# Shaping a minibinder against XisI

Our target was XisI, a protein from Bacteroidota, possibly represented here by a single domain. Its site combined a hydrophobic patch, a loop offering backbone hydrogen bonds and charges, and a short helix with its flanking loops.

The target sequence: MEKIKQYQQIIASTLKEYATSNVPGMEDEVLLDFENNHFQLVTVGWNDGKYLFLPLFHLDIKPDGKIWLMVNNTDVRIAEVLVTKGVPRMDIVLGFQPQAIREYSDYAAA

The starting minibinder, 76 residues long: MKKYEEGEGIPVVYLNEDDELEVKTKEEVMELYKGYDYDGPFLPYEQFEPAYEKAKTNPKLKEELKEFLRELRKKQ

The two are predicted to dock like this:
């Protein structure tokens, strides 16, 4: 299986695993664009009279095959979850961090 | 899983009034600065923890984190 297809499947299964809202009026929705390699988990709905649209995770697979974590609005270390599922650390970029900070991480700077 | 937009009790990294990096819950910061027009910026601790912890002994990284928070503040 091509590496990019493997990563697509890992990302899709991971996002589905975290789509577990139990708040009435709120829904966790998995958005998968396999054609353009954009993947998102979003929570949307009404909570305590407030309308929310909050991307929880947003991941891109770039043409070089690396996974860029562009959004993480949770306490989950999604990069480590990907590592446990077989993604090498050097194929993961913490895109929500500035590059100067990424240089100090355990993941790829770019 | 905690969701930061909804989360009370979520730890955040922020720049305190002494220009130092500090970790508190979002509620604690909002209560500490009650009466001031302070609404961040905040970095989710869990997503920035390795950088924050390394910054304690790495002045260059510490300044990079402070500059990032200052940049975010300018965009508010």
């Amino acid at each position: 299986m091509e590496k990019i297809k493997q990563y697509q499947q890992i990302i899709a299964s991971t996002l589905k695993e975290y789509a577990t809202s139990n708040v009435p009026g709120m829904e966790d929705e998995v958005l998968l664009d396999f054609e353009n390699n954009h993947f998102q988990l979003v929570t949307v709905g009404w909570n305590d009279g407030k309308y929310l649209f909050l991307p929880l995770f947003h991941l891109d697979i770039k043409p070089d095959g690396k996974i860029w974590l562009m959004v993480n609005n949770t306490d989950v270390r999604i990069a480590e979850v990907l590592v446990t599922k077989g993604v090498p650390r050097m194929d993961i970029v913490l895109g929500f961090q500035p590059q100067a900070i990424r240089e100090y991480s355990d993941y790829a700077a770019a | 899983m905690k969701k930061y937009e909804e989360g009370e009790g979520i730890p955040v990294v922020y720049l305190n009034e002494d220009d130092e990096l500090e970790v508190k819950t979002k509620e604690e910061v909002m209560e500490l600065y009650k009466g001031y027009d302070y609404d961040g910026p905040f970095l989710p601790y869990e997503q920035f923890e390795p950088a924050y912890e390394k910054a304690k002994t790495n002045p260059k990284l510490k300044e990079e984190l402070k500059e990032f928070l200052r940049e975010l503040r300018k965009k508010q």

Every complex was modelled, and every binding outcome was a prediction drawn from those models, with nothing measured.

At the outset, the binder's N-terminus lay along target N73 to V76, its second helix reached from target N72 and R77 to D106, and its third helix met target P98, I101 and Y104. Each variant was built on the running best and compared with it.

## The second and third helices and their neighbours

F48→L was predicted to render the binder far less potent at binding the target. Binder F48 had rested against target Q97, and with leucine no reliable complex emerged. Perhaps the broad aromatic face mattered beyond hydrophobicity alone.

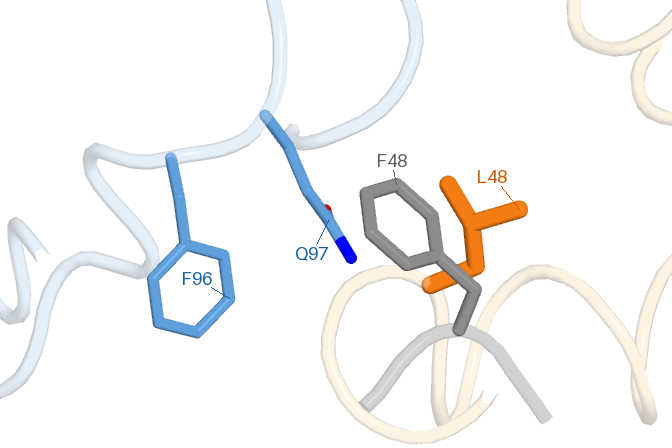
F48→L near target F96 and Q97, with the old side chain gray, the new one orange and target residues blue. These views use one predicted model apiece and draw its polar contacts as dashes; the text counts only contacts that most of the models share.

Once F48→P + K54→R + L61→I was made, the modelled grip was far looser than that of the running best. Binder K54 had bonded to the target's Y104 backbone and formed a salt bridge with D106, while binder L61 had touched target I101 and Y104. The variant could not be placed with confidence. Proline removed the ring and may have distorted the helix, but the blame could not be divided.

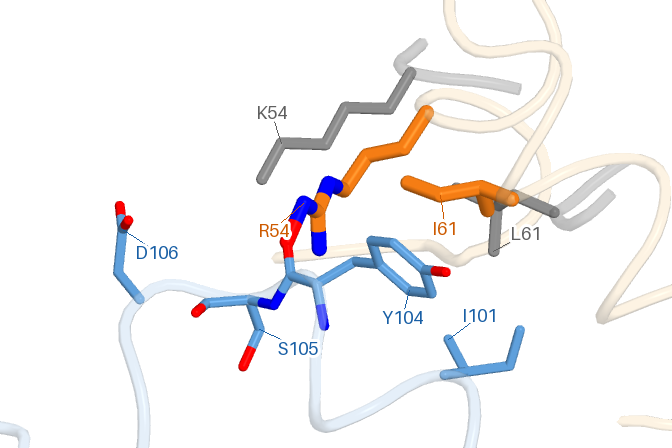
K54→R + L61→I near target I101, Y104 and D106.

A51→P + K54→G + L61→E was expected to weaken binding greatly. Binder A51 had only grazed target I101, and the new complex was uncertain. Proline and glycine both tend to destabilize helices, and glutamate put a charge where leucine had met hydrophobic side chains, so any of them could have hurt.

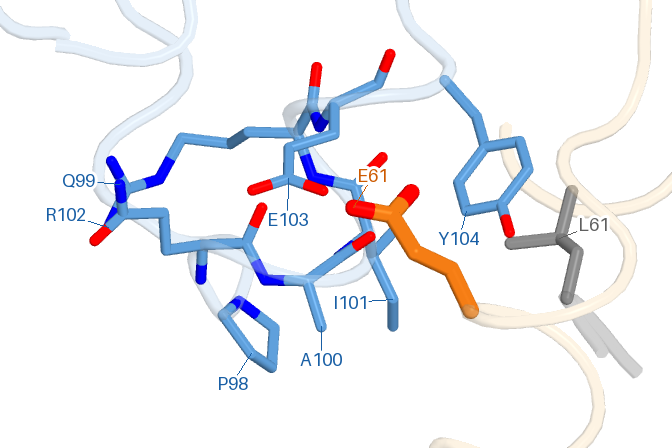
L61→E, overlaid on the earlier pose, near target P98, I101 and Y104.

Next, M1→V + E46→L + Q47→I versus the running best: predicted binding was far weaker, without a dependable arrangement. Binder M1 had nestled among target Y18, F57, T74 and V76. Binder E46 had paired with target R77, and binder Q47 had contacted target N72, F96 and Q97. Shortening the methionine and removing polar groups were both plausible costs.

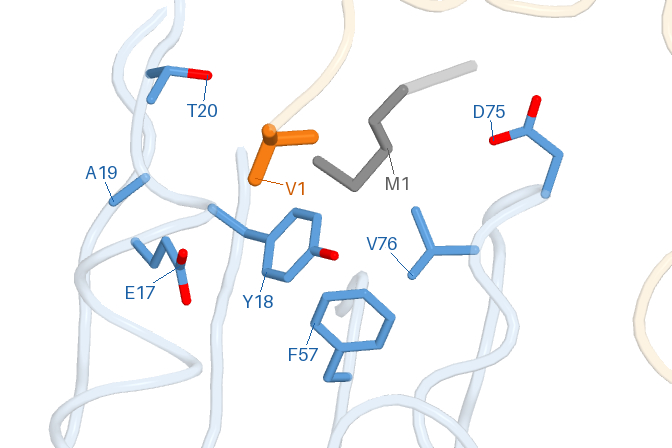
M1→V, overlaid on the earlier pose, near target Y18, F57 and V76.

E46→D + E64→V rendered the binder more potent in the predictions. Binder D46 kept the salt bridge to target R77 and lay against T74 and D75. Where binder E64 had merely brushed target A100 and I101, valine settled against A100 and Y104. Target I101 also gained contact with binder F48 and lost it with binder L61. A nonpolar residue probably suited that helix, although neither mutation was tested alone. Both were carried forward.

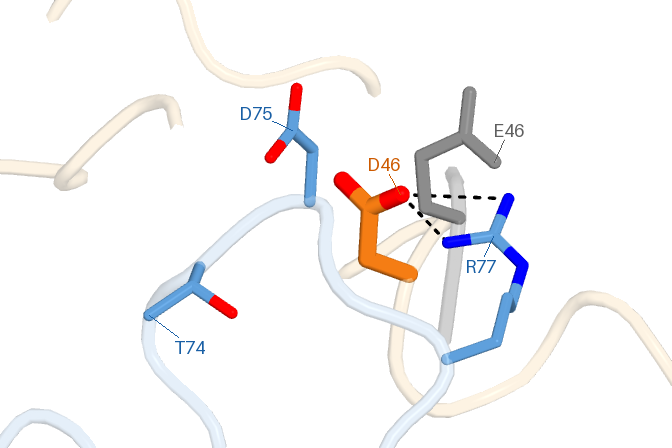
E46→D beside target T74, D75 and R77.

## The N-terminal segment

With M1→H in place, the binder was predicted to grip more loosely than the running best. Histidine still touched target Y18 and V76 but gave up F57 and T74. Flexible, nonpolar methionine probably fitted this patch better than a rigid, polar ring.

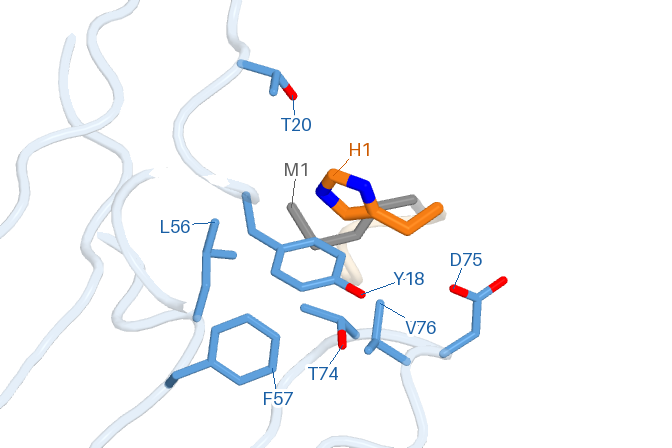
M1→H among target Y18, F57, T74 and V76.

Y4→W + N58→A was expected to weaken binding sharply. Binder Y4 had paired backbones with target N73 and lain along N73 to D75, whereas binder N58 had scarcely reached target Y104. No trustworthy placement remained. Tryptophan may have been too bulky, though losing the loop asparagine could also have mattered.

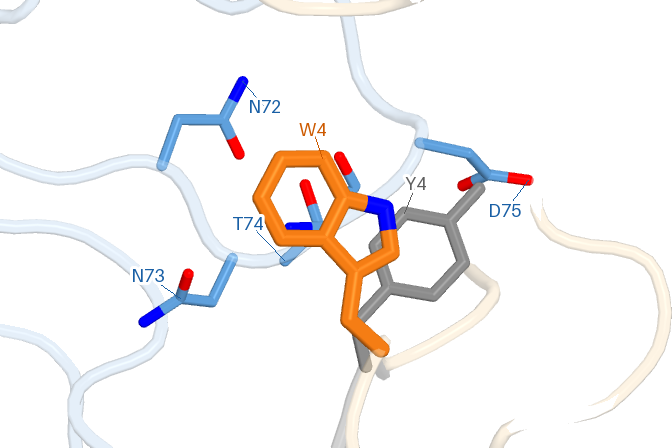
Y4→W beside target N72 to D75.

## The second helix

So, Q47→F + V64→T versus the running best: computed binding was far weaker, and the complex was unresolved. Phenylalanine could not supply binder Q47's side-chain hydrogen bond to the target's N72 backbone. Threonine brought a hydroxyl to where valine had met target A100 and Y104. Either mismatch might have been responsible.

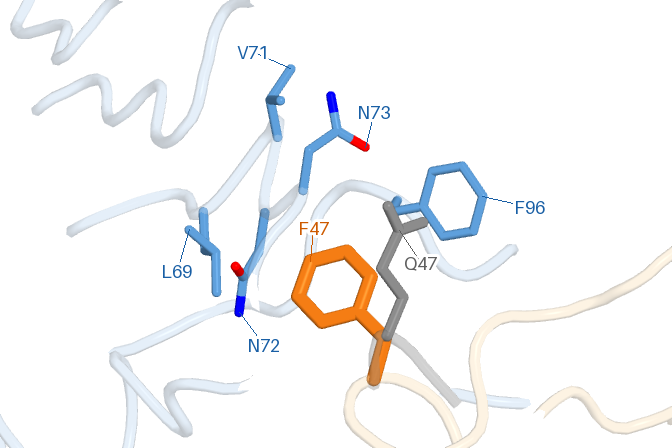
Q47→F near target N72, N73 and F96.

F48→Q was predicted to make the binder far less potent. The ring had by now covered target Q97, P98 and I101, whereas glutamine only skimmed F96, Q97 and I101. Binder D46 also lost its salt bridge to target R77. Together with the leucine result, this suggested a need for a large aromatic side chain.

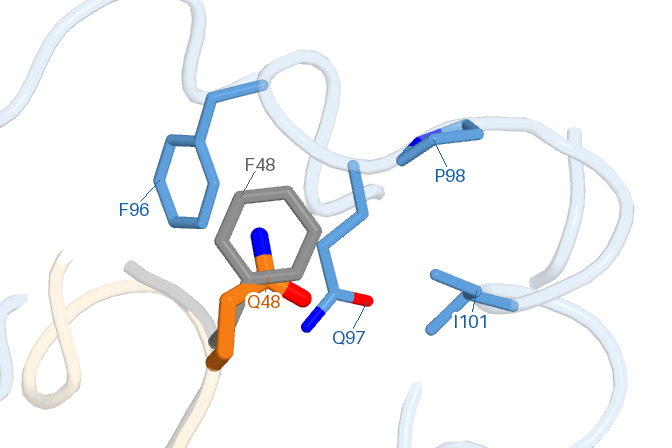
F48→Q near target F96, Q97, P98 and I101.

Once P50→E was made, the modelled grip was tighter than that of the running best. Proline had hardly reached target L94 and Q97, but glutamate hydrogen-bonded to target S105 and the D106 backbone, and binder V64 gained target I101. These gains apparently outweighed the nearby negative charge of D106 and the loss of binder D46's salt bridge to target R77. The mutation was kept.

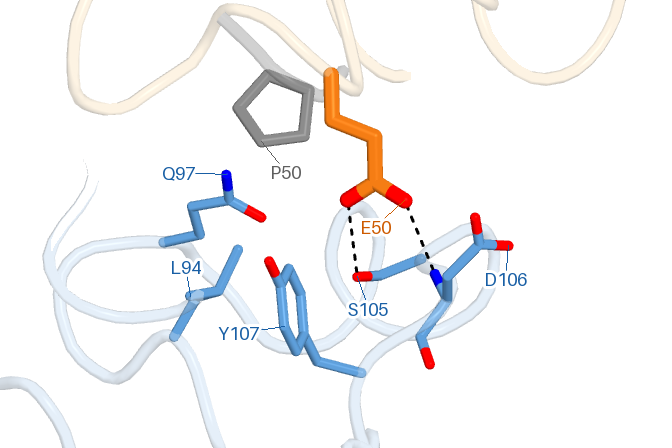
P50→E near target S105, D106 and Y107.

## The N-terminus and helices together

Y4→S + E50→R was expected to weaken binding greatly. Serine kept the backbone pairing with target N73 and added a hydrogen bond there, but lost T74 and D75. Arginine formed a salt bridge with target D106 in place of glutamate's hydrogen bonds. Elsewhere, binder F48 lost target P98. The new charge pair seemingly could not cover these losses.

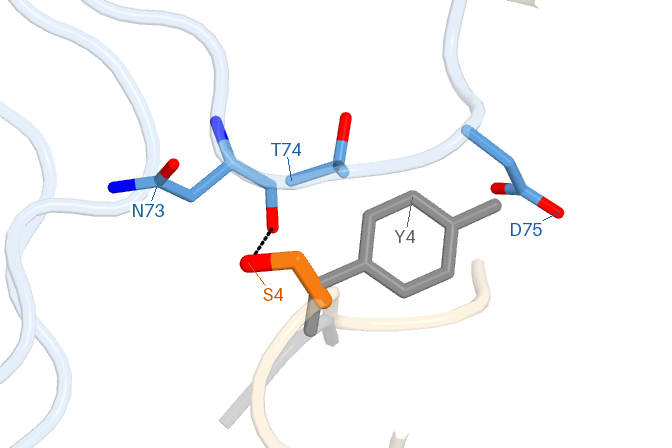
Y4→S beside target N73, T74 and D75.

Then K3→R + K54→S + L61→V versus the running best: predicted binding was far weaker. Arginine preserved binder K3's contacts with target D28 and L56 and added a hydrogen bond to T43, while valine still met target Y104. Serine, however, lost binder K54's links to target Y104 and D106. That was a likely cost, though contacts shifted elsewhere too, with binder F48 again leaving target P98.

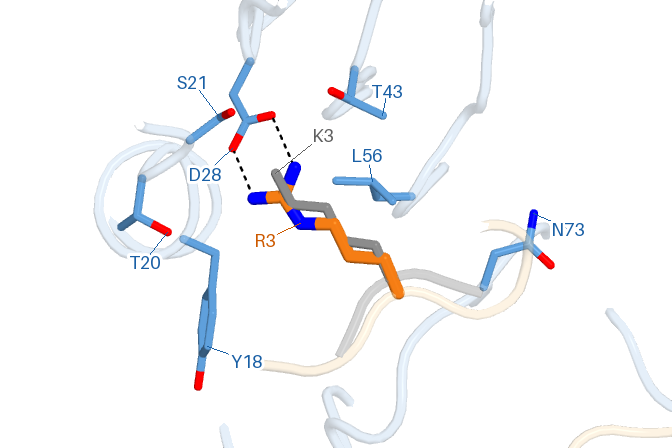
K3→R near target D28, T43 and L56.

E5→D + E6→D + F68→Y rendered the binder more potent in the predictions. Binder D5 gave up the salt bridge to target K50 and only grazed L52 and L54. Binder position 6 went from faint contact to nothing steady, and tyrosine met target P98 and I101 just as phenylalanine had. The contacts did not explain the gain. All three mutations were carried forward.

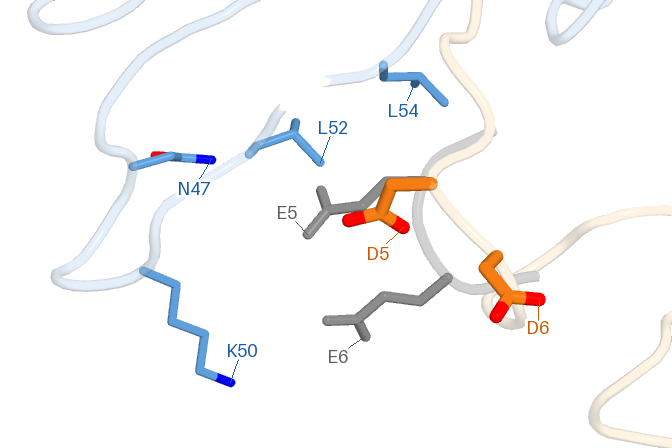
E5→D + E6→D near target K50, L52 and L54.

After D5→K + D46→N + Y68→I, the binder was predicted to grip more loosely than the running best. Lysine leaned on target L52, asparagine traded contact with target D75 for hydrogen bonds to the N72 and T74 backbones, and isoleucine retained target P98 and I101. Binder N58 slipped off target Y104. With contacts both gained and lost, no single cause stood out.

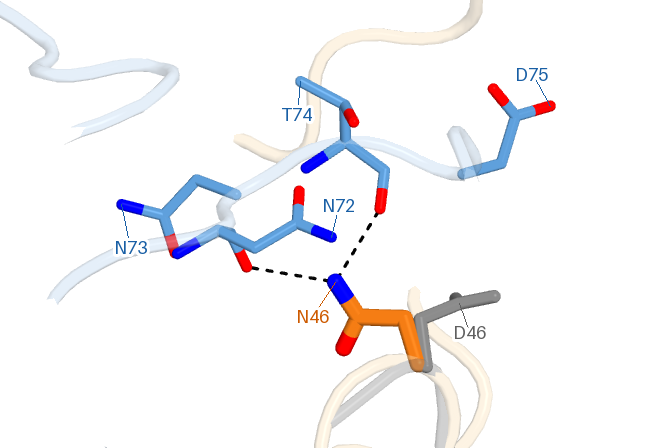
D46→N beside target N72 to D75.

## A binder loop

Y36→L was expected to leave binding about as it was. Neither side chain made lasting contact with the target, which probably explained the indifference. The running best kept its tyrosine.

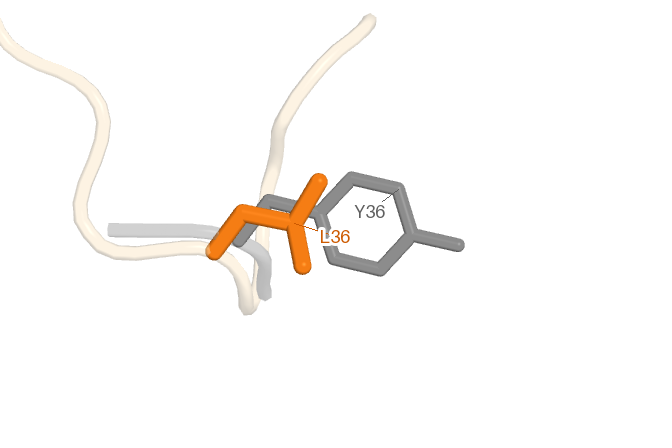
Y36→L, with no target residue near enough to draw.

## Around target D75 and D106

So, K2→Y + D5→A + K54→A versus the running best: computed binding was far weaker. Tyrosine preserved binder K2's backbone bonds to target D75, and binder position 5 stayed marginal. Alanine lost binder K54's hold on target Y104 and D106, and binder E50 lost its hydrogen bonds and its contact with target Y107. This pointed toward K54 again, without isolating it.

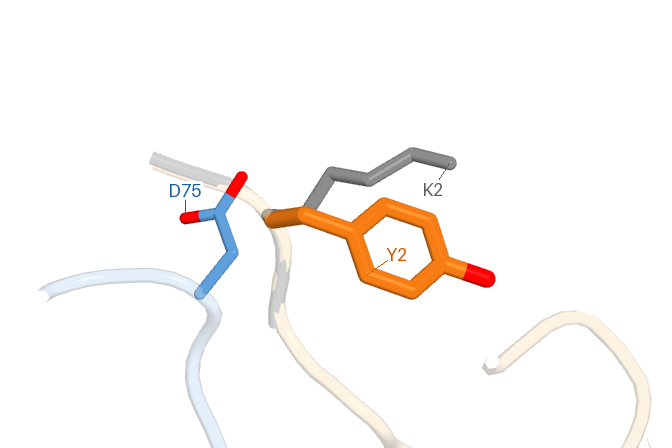
K2→Y beside target D75.

E50→R alone was predicted to render the binder far less potent. Arginine gained a salt bridge with target D106, but abandoned glutamate's contacts with S105, Y107 and the D106 backbone, and approached the target's positive R77. Binder K60 and V64 also lost target Y104, and V64 lost target I101. Fitting the loop's hydrogen-bond donors apparently mattered more than complementing its charge.

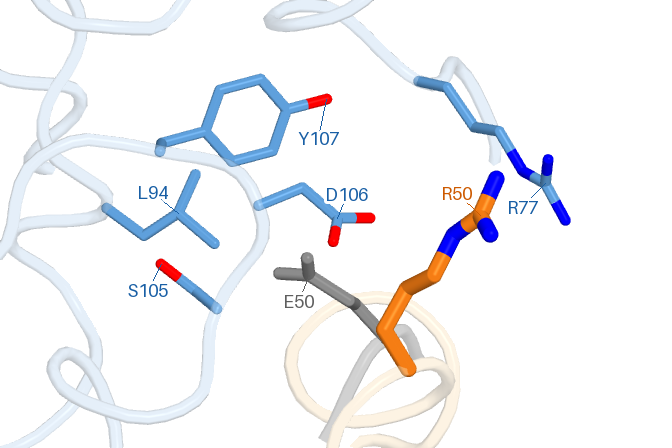
E50→R near target R77, S105, D106 and Y107.

## The whole interface

The overall best carried E5→D + E6→D + E46→D + P50→E + E64→V + F68→Y. It was predicted to bind far better than the starting design, with a confidently modelled interface.

Its sequence: MKKYDDGEGIPVVYLNEDDELEVKTKEEVMELYKGYDYDGPFLPYDQFEEAYEKAKTNPKLKEVLKEYLRELRKKQ

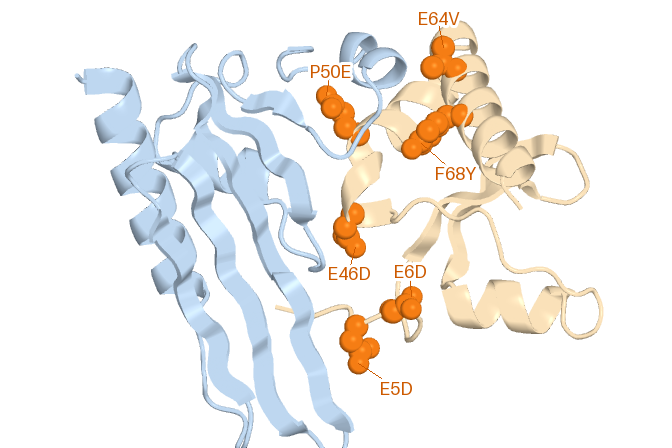
The final complex, with the target pale blue, the binder pale orange and side chains differing from the start as orange spheres.

What, then, did this target want? At the binder's N-terminus, the predictions favored flexible, nonpolar M1 against target Y18, F57 and V76. The best design also kept the backbones of binder K2 and Y4 paired with target D75 and N73, and a positive K3 facing target D28.

In the binder's second helix, the clearest preferences, each tested alone, were aromatic F48 over target Q97, P98 and I101, and glutamate at position 50 bonding to target S105 and the D106 backbone. Polar Q47 and lysine at 54 also appeared favored, though they were only changed alongside other residues. In the third helix, the favored design laid a largely hydrophobic face of L61, V64, L65 and Y68 across target P98, A100, I101 and Y104.

The predictions argued against histidine at binder position 1, leucine or glutamine at 48, and arginine at 50, and more tentatively against replacing K54 or adding helix breakers. They also cautioned against buying a salt bridge at the price of existing hydrogen bonds and packing.